# Tuning a nanobody against a SnoaL-like protein

The target was a SnoaL-like domain-containing protein from Pseudomonadota: MNAIVTPQTDATEQMTWSQAEALLAGYQKQWNTGDIDNYMQGFADDIVVEFADLPRIQGKTDLKAFILARLARQKGYQLKKTLRGVVGSTIICSWTASWTDSKTGKSMKGRGIEFIEIQKEKCVYWEATFNAWPEGEAPDSLFV

The starting nanobody was: EVQLVESGGGLVQAGGSLRLSCVASGITIKDNLLAWYRQPPGNERDWVATIFKDITEYADSVKGRFTVSRDNAKNTLYLQMNSLEPEDTATYYCWDLDDKIWGQGTLVTVSS

Numbering is sequential along each chain and follows no antibody scheme. The target site combined a helical face (T61, D62, A65, F66, L68, A69, A72, R73) with loop residues D53 to R56, S102 and K103. Every structure and binding outcome here was computed from a model, not measured.

At the start, binder L33, W47, T50, F52 and E57 lay along the helix, while binder Y37, W95, L97 and W102 covered target L54 and P55. Binder E44 paired with target R56, binder D98 formed salt bridges with target R73 and K103, and binder N32 hydrogen-bonded to that same lysine.

## 1. I55L+L97F

I55L+L97F seemed to enhance predicted affinity over the starting design, and this candidate became the current lead. In CDR2, I55 had only grazed target L68, whereas leucine packed against it, and binder F52 gave up its own contact there. In CDR3, F97 kept the old leucine's contacts with target L54 and F66 and added P55. Binder K100 also gained a salt bridge to target D53.

A larger ring plausibly covered that hydrophobic patch better, but the changes came together, so this comparison could not divide the credit.

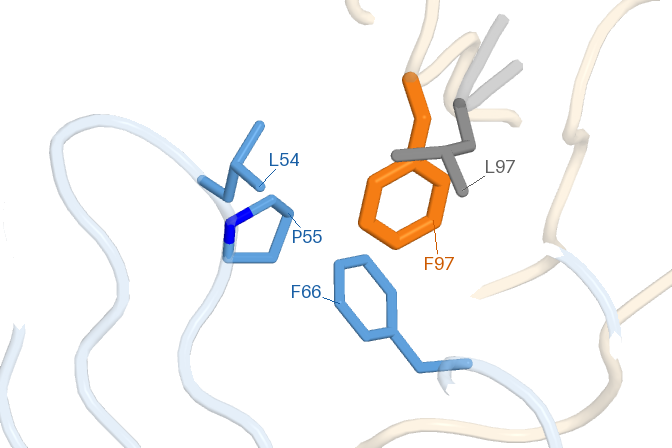
L97F is shown with the old side chain in gray, the new one in orange, and target L54, P55 and F66 in blue. Here and below, any dashes link polar atoms that lie close in one sampled model; a bond that most other predictions lack is treated as absent in the text.

## 2. E57L

Once E57L was made, the binder was predicted to grip the target far more tightly than the current lead, so the change was carried forward. The CDR2 glutamate had rested against target A65, and leucine reached both A65 and L68. That nonpolar stretch of helix offers a carboxylate no partner, which probably explains the preference.

Elsewhere, binder K53 gained a hydrogen bond to the backbone of target S102, and binder D60 met target T61. Binder T50, F52 and L55 lost their contacts with target A65, A69 and L68, respectively, so the benefit may have included wider repacking.

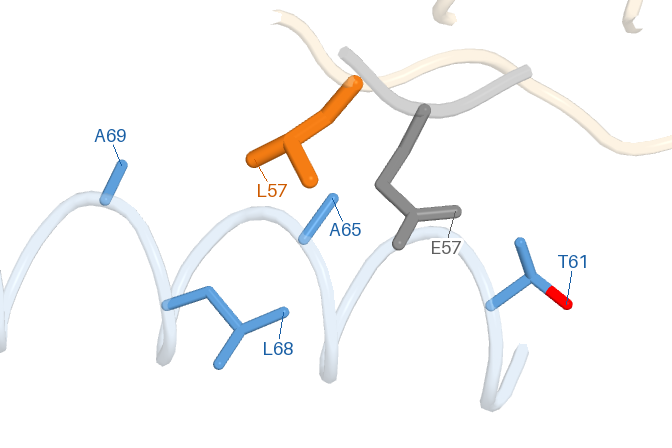
E57L is shown beside target T61, A65, L68 and A69.

## 3. F52I

F52I was marked as probably a much worse binder in the predictions and was dropped. In the current lead, this CDR2 phenylalanine lay against target A72 and R73. With isoleucine, the nanobody could not be placed reliably, leaving no new contacts to interpret. A short, branched side chain may have been unable to replace the ring's reach and flat surface.

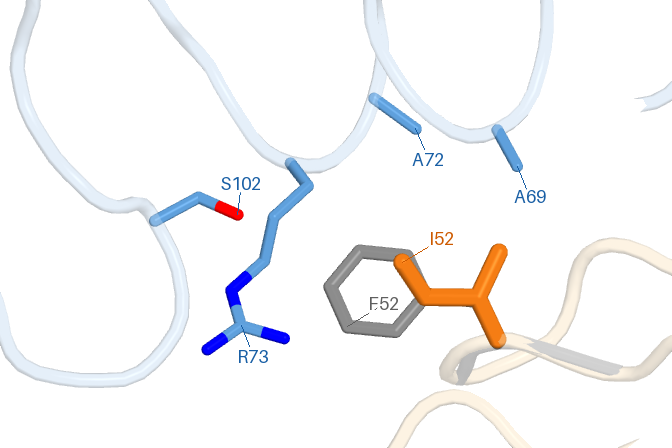
F52I is laid onto the earlier design's pose, with target A69, A72, R73 and S102.

## 4. W95V

After W95V, the computed affinity was lower, and the current lead stayed. The CDR3 tryptophan had covered target L54 and P55, while valine made no lasting contact. Binder F97 also lost target P55, and binder L33 and W47 lost target A69 and T61, although binder L57 picked up A69. Valine was probably too small to span the gap to the loop.

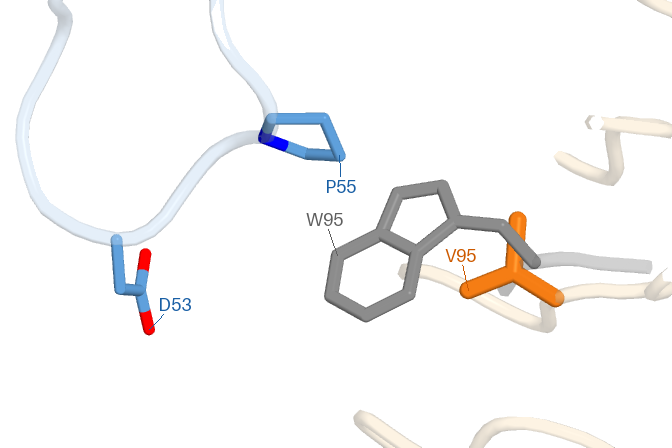
W95V is shown with target D53 and P55.

## 5. L57I+D98T

The verdict on L57I+D98T was sharply reduced predicted binding, and neither change was kept. Binder position 57 traded target A65 and L68 for T61. In CDR3, the salt bridges from D98 to target R73 and K103 gave way to a backbone hydrogen bond to R73. The pose shifted, and binder D31 and N32 lost hold of target K103 too.

New contacts from binder L33 and Y37 evidently did not compensate. Removing an acid from a basic patch was a likely cost, but it could not be separated from the altered packing at position 57.

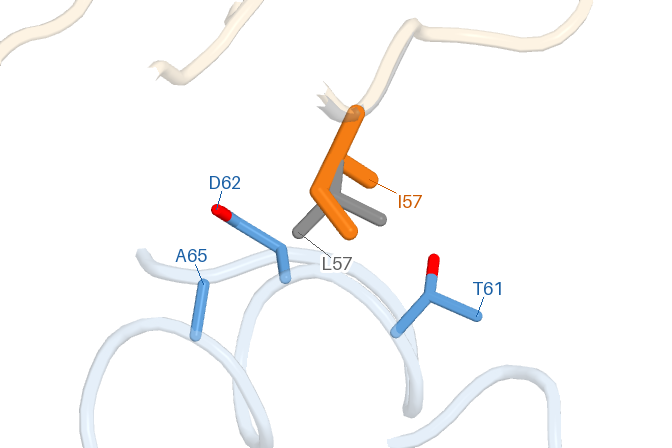
L57I is shown with target T61, D62 and A65, with the old binder laid onto the new pose.

## 6. K53Q

K53Q seemed to leave modelled affinity intact, and the current lead kept its lysine. That CDR2 residue had hydrogen-bonded to the backbone of target S102, which glutamine only brushed. The bond apparently contributed little on balance, as often happens where water can take over.

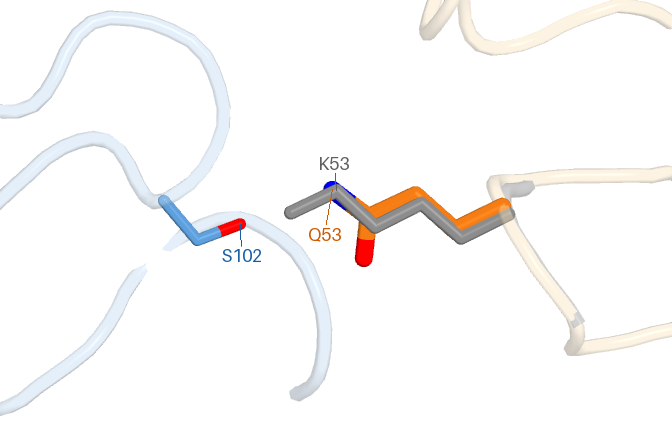
K53Q is shown next to target S102.

## 7. L33F+F52I

With L33F+F52I in place, the binder was expected to hold the target far more loosely than the current lead, and the pair was discarded. L33 in CDR1 had touched target A69, and binder F52 had covered target A72 and R73. Both new side chains instead met target F66 in a different pose. Since F52I had already done badly alone, this candidate said little about L33F itself.

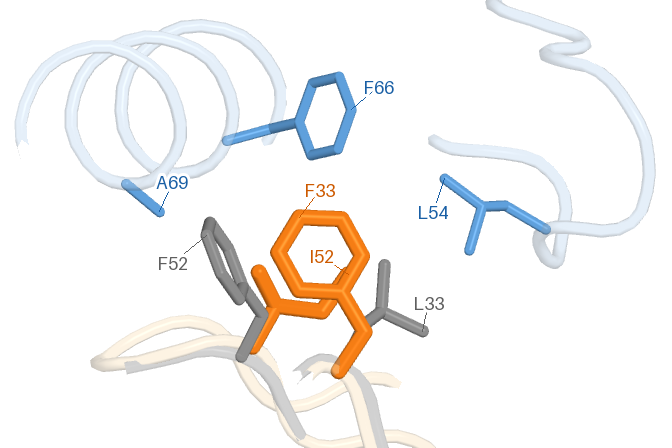
L33F+F52I is shown with target L54, F66 and A69, with the old binder laid onto the new pose.

## 8. L55M

L55M came out of the modelling as probably a worse binder and was not retained. Binder L55 by now sat against target A69, and methionine spread across L68, A69 and A72. The contacts did not explain the loss. Ordering a more flexible side chain may have carried a cost, but wider coverage alone was no guarantee of improvement.

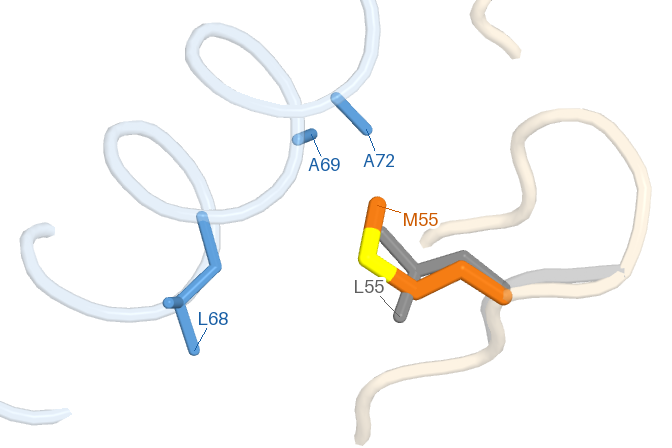
L55M is shown against target L68, A69 and A72.

## 9. F52I+Y58G

After F52I+Y58G, predicted affinity was far lower, so the current lead stood. The changes removed the ring that lay on target A72 and R73, along with a CDR2 tyrosine that skimmed target T61. No dependable binding arrangement emerged. Glycine may have loosened CDR2, although F52I alone had been enough to give this kind of result.

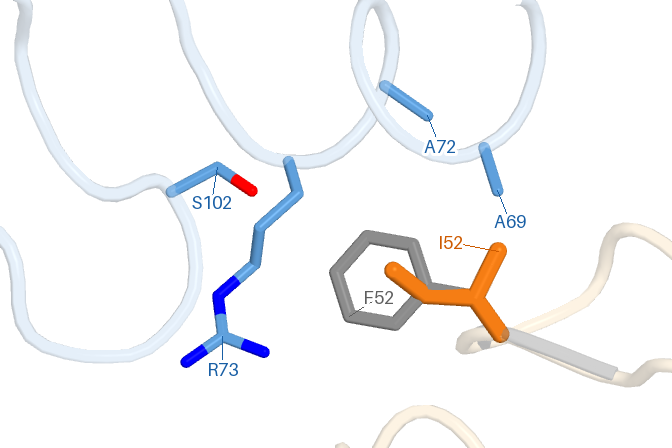
The F52I change of this candidate is laid onto the earlier design's pose, with target A69, A72, R73 and S102.

## 10. Y58S

The computed verdict on Y58S was greatly reduced binding, and tyrosine stayed. Binder Y58 had made only glancing contact with target T61, and serine made no consistent contact at all. The hydrogen bond from binder K53 to target S102 also disappeared, but K53Q had suggested that bond was dispensable.

Direct contacts therefore did not account for so large a drop. One possibility is that the tyrosine supported the shape of CDR2.

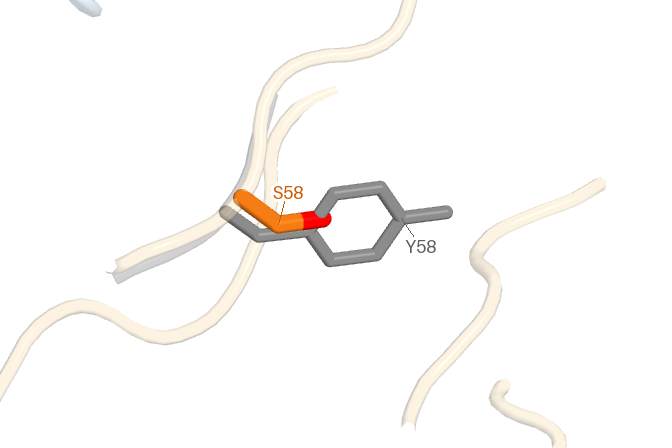
Y58S is shown with no target residue close enough to be drawn.

## 11. L55Y+Y58I

L55Y+Y58I seemed to diminish predicted affinity severely and was set aside. Binder L55 had contacted target A69, with binder Y58 just reaching target T61, and the new candidate gave no trustworthy pose. Tyrosine at 55 might have crowded the helix, or losing the ring at 58 might have unsettled CDR2. The pair could not distinguish these explanations.

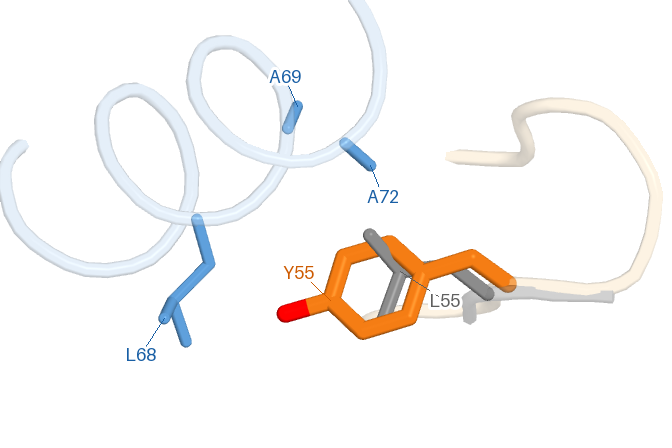
L55Y is laid onto the earlier design's pose, with target L68, A69 and A72.

## 12. L55I

Once L55I restored the starting residue, the binder was predicted to grip far more loosely than the current lead, so leucine remained. Leucine had packed against target A69, while the isoleucine version could not be positioned with confidence. The two are isomers, which pointed to shape, perhaps isoleucine's branch next to the backbone. This supported a role for I55L in the first candidate, though the surrounding sequence had since changed.

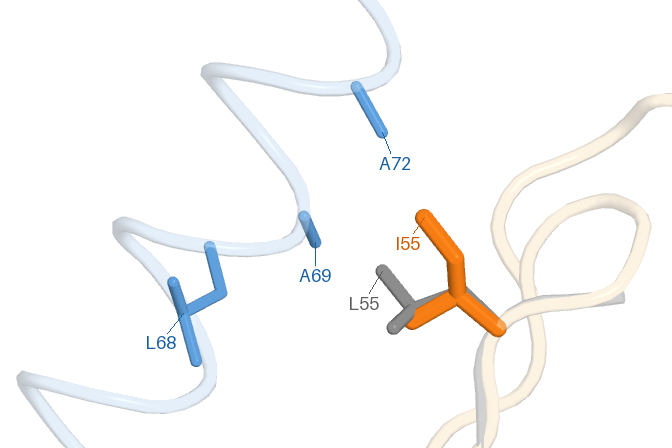
L55I is laid onto the earlier design's pose, beside target L68, A69 and A72.

## 13. L33E

L33E was rated in the predictions as probably a better binder, and it became the current lead. This CDR1 position exchanged a nonpolar contact with target A69 for a salt bridge to target R73. Binder L57 took up the A69 contact, and binder F52 extended to target K103. Meanwhile binder W47 and D60 lost target T61, and binder F97 lost target L54.

The likely gain was another acid at the basic patch already engaged by binder D98. Glutamate had a charged partner here, which it had lacked at position 57.

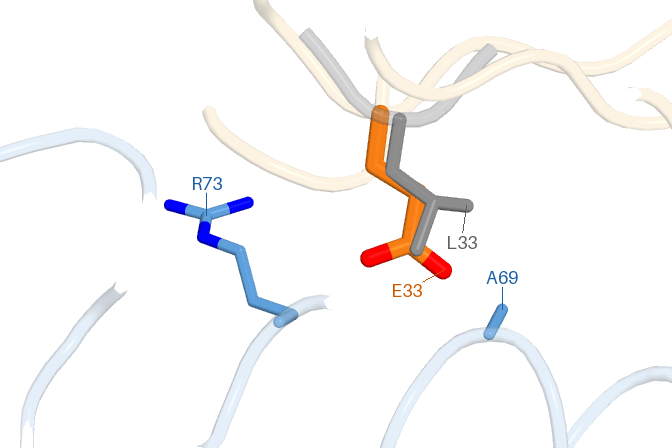
L33E is shown with target A69 and R73.

## 14. F52L

After F52L, modelled affinity was lower than that of the current lead, and phenylalanine was kept. The ring had spanned target A72, R73 and K103, whereas leucine touched only A69. Binder L55 and L57 both lost that alanine, and binder K53 lost its bond to target S102, though binder D60 regained target T61. As with F52I, an aliphatic residue seemed a poor substitute for a ring lying along long basic side chains.

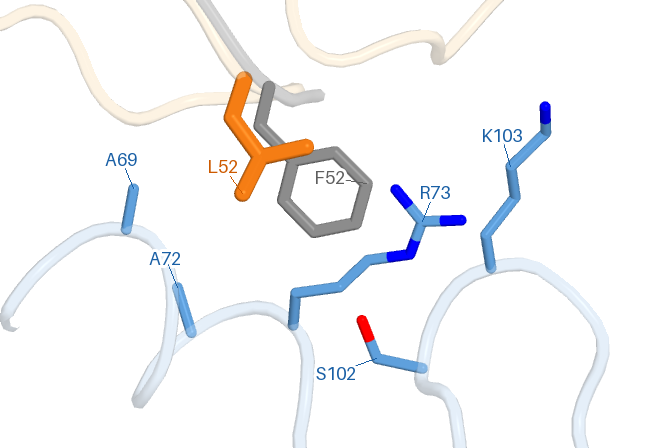
F52L is shown with target A69, A72, R73, S102 and K103.

## 15. L55E

The verdict on L55E was much weaker predicted binding, and the change was rejected. Leucine's packing against target A69 was replaced by a faint touch on A72. Binder E44 lost its salt bridge to target R56, and binder L57 and W95 lost target A65 and P55. New contacts from binder R45 and D60 did not make up for this. As at position 57, an unpaired charge probably suited the nonpolar helix face poorly.

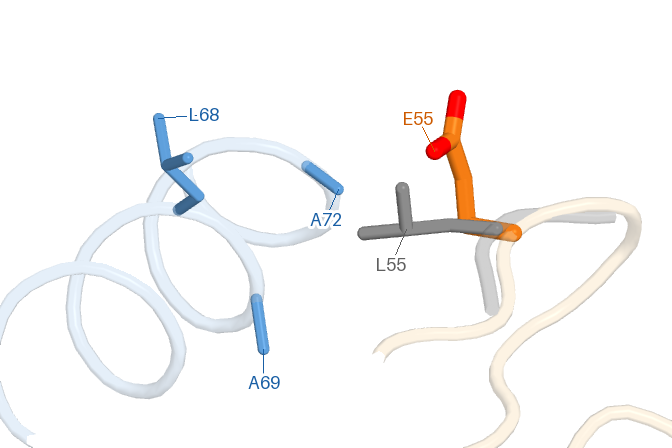
L55E is shown beside target L68, A69 and A72.

## The best design and what the target wants

The best design was candidate 13, carrying L33E+I55L+E57L+L97F. It had a confidently modelled interface and was predicted to bind far better than the start.

Its sequence was: EVQLVESGGGLVQAGGSLRLSCVASGITIKDNELAWYRQPPGNERDWVATIFKDLTLYADSVKGRFTVSRDNAKNTLYLQMNSLEPEDTATYYCWDFDDKIWGQGTLVTVSS

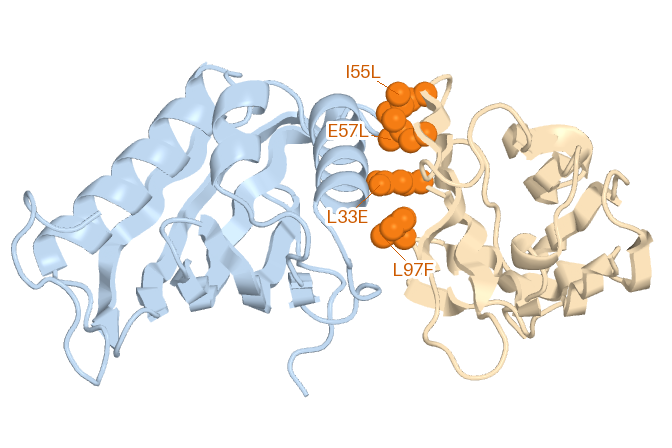
The whole final complex is shown with the target in pale blue, the binder in pale orange, and the side chains that differ from the start as orange spheres.

Along the target's nonpolar helix face at A65, L68 and A69, the predictions favored leucines at binder positions 55 and 57. At target R73 and K103 they favored binder F52's aromatic ring and the acid E33, alongside the salt bridges of binder D98, which was never changed alone.

The target's L54 and P55 loop suited a large aromatic at binder W95, with framework Y37 and W102 also on the proline. Binder E44 and K100 paired with target R56 and D53 on either side. Those four residues were never varied, and binder F97 was neither tested alone nor a steady contact in the final model.

The predictions argued against shrinking binder F52, W95 or Y58, even though Y58 hardly touched the target, and against replacing L55 with even a similar hydrophobic residue. They disfavored glutamate at binder 55 and 57, and rewarded it at 33, where it could reach a positive charge.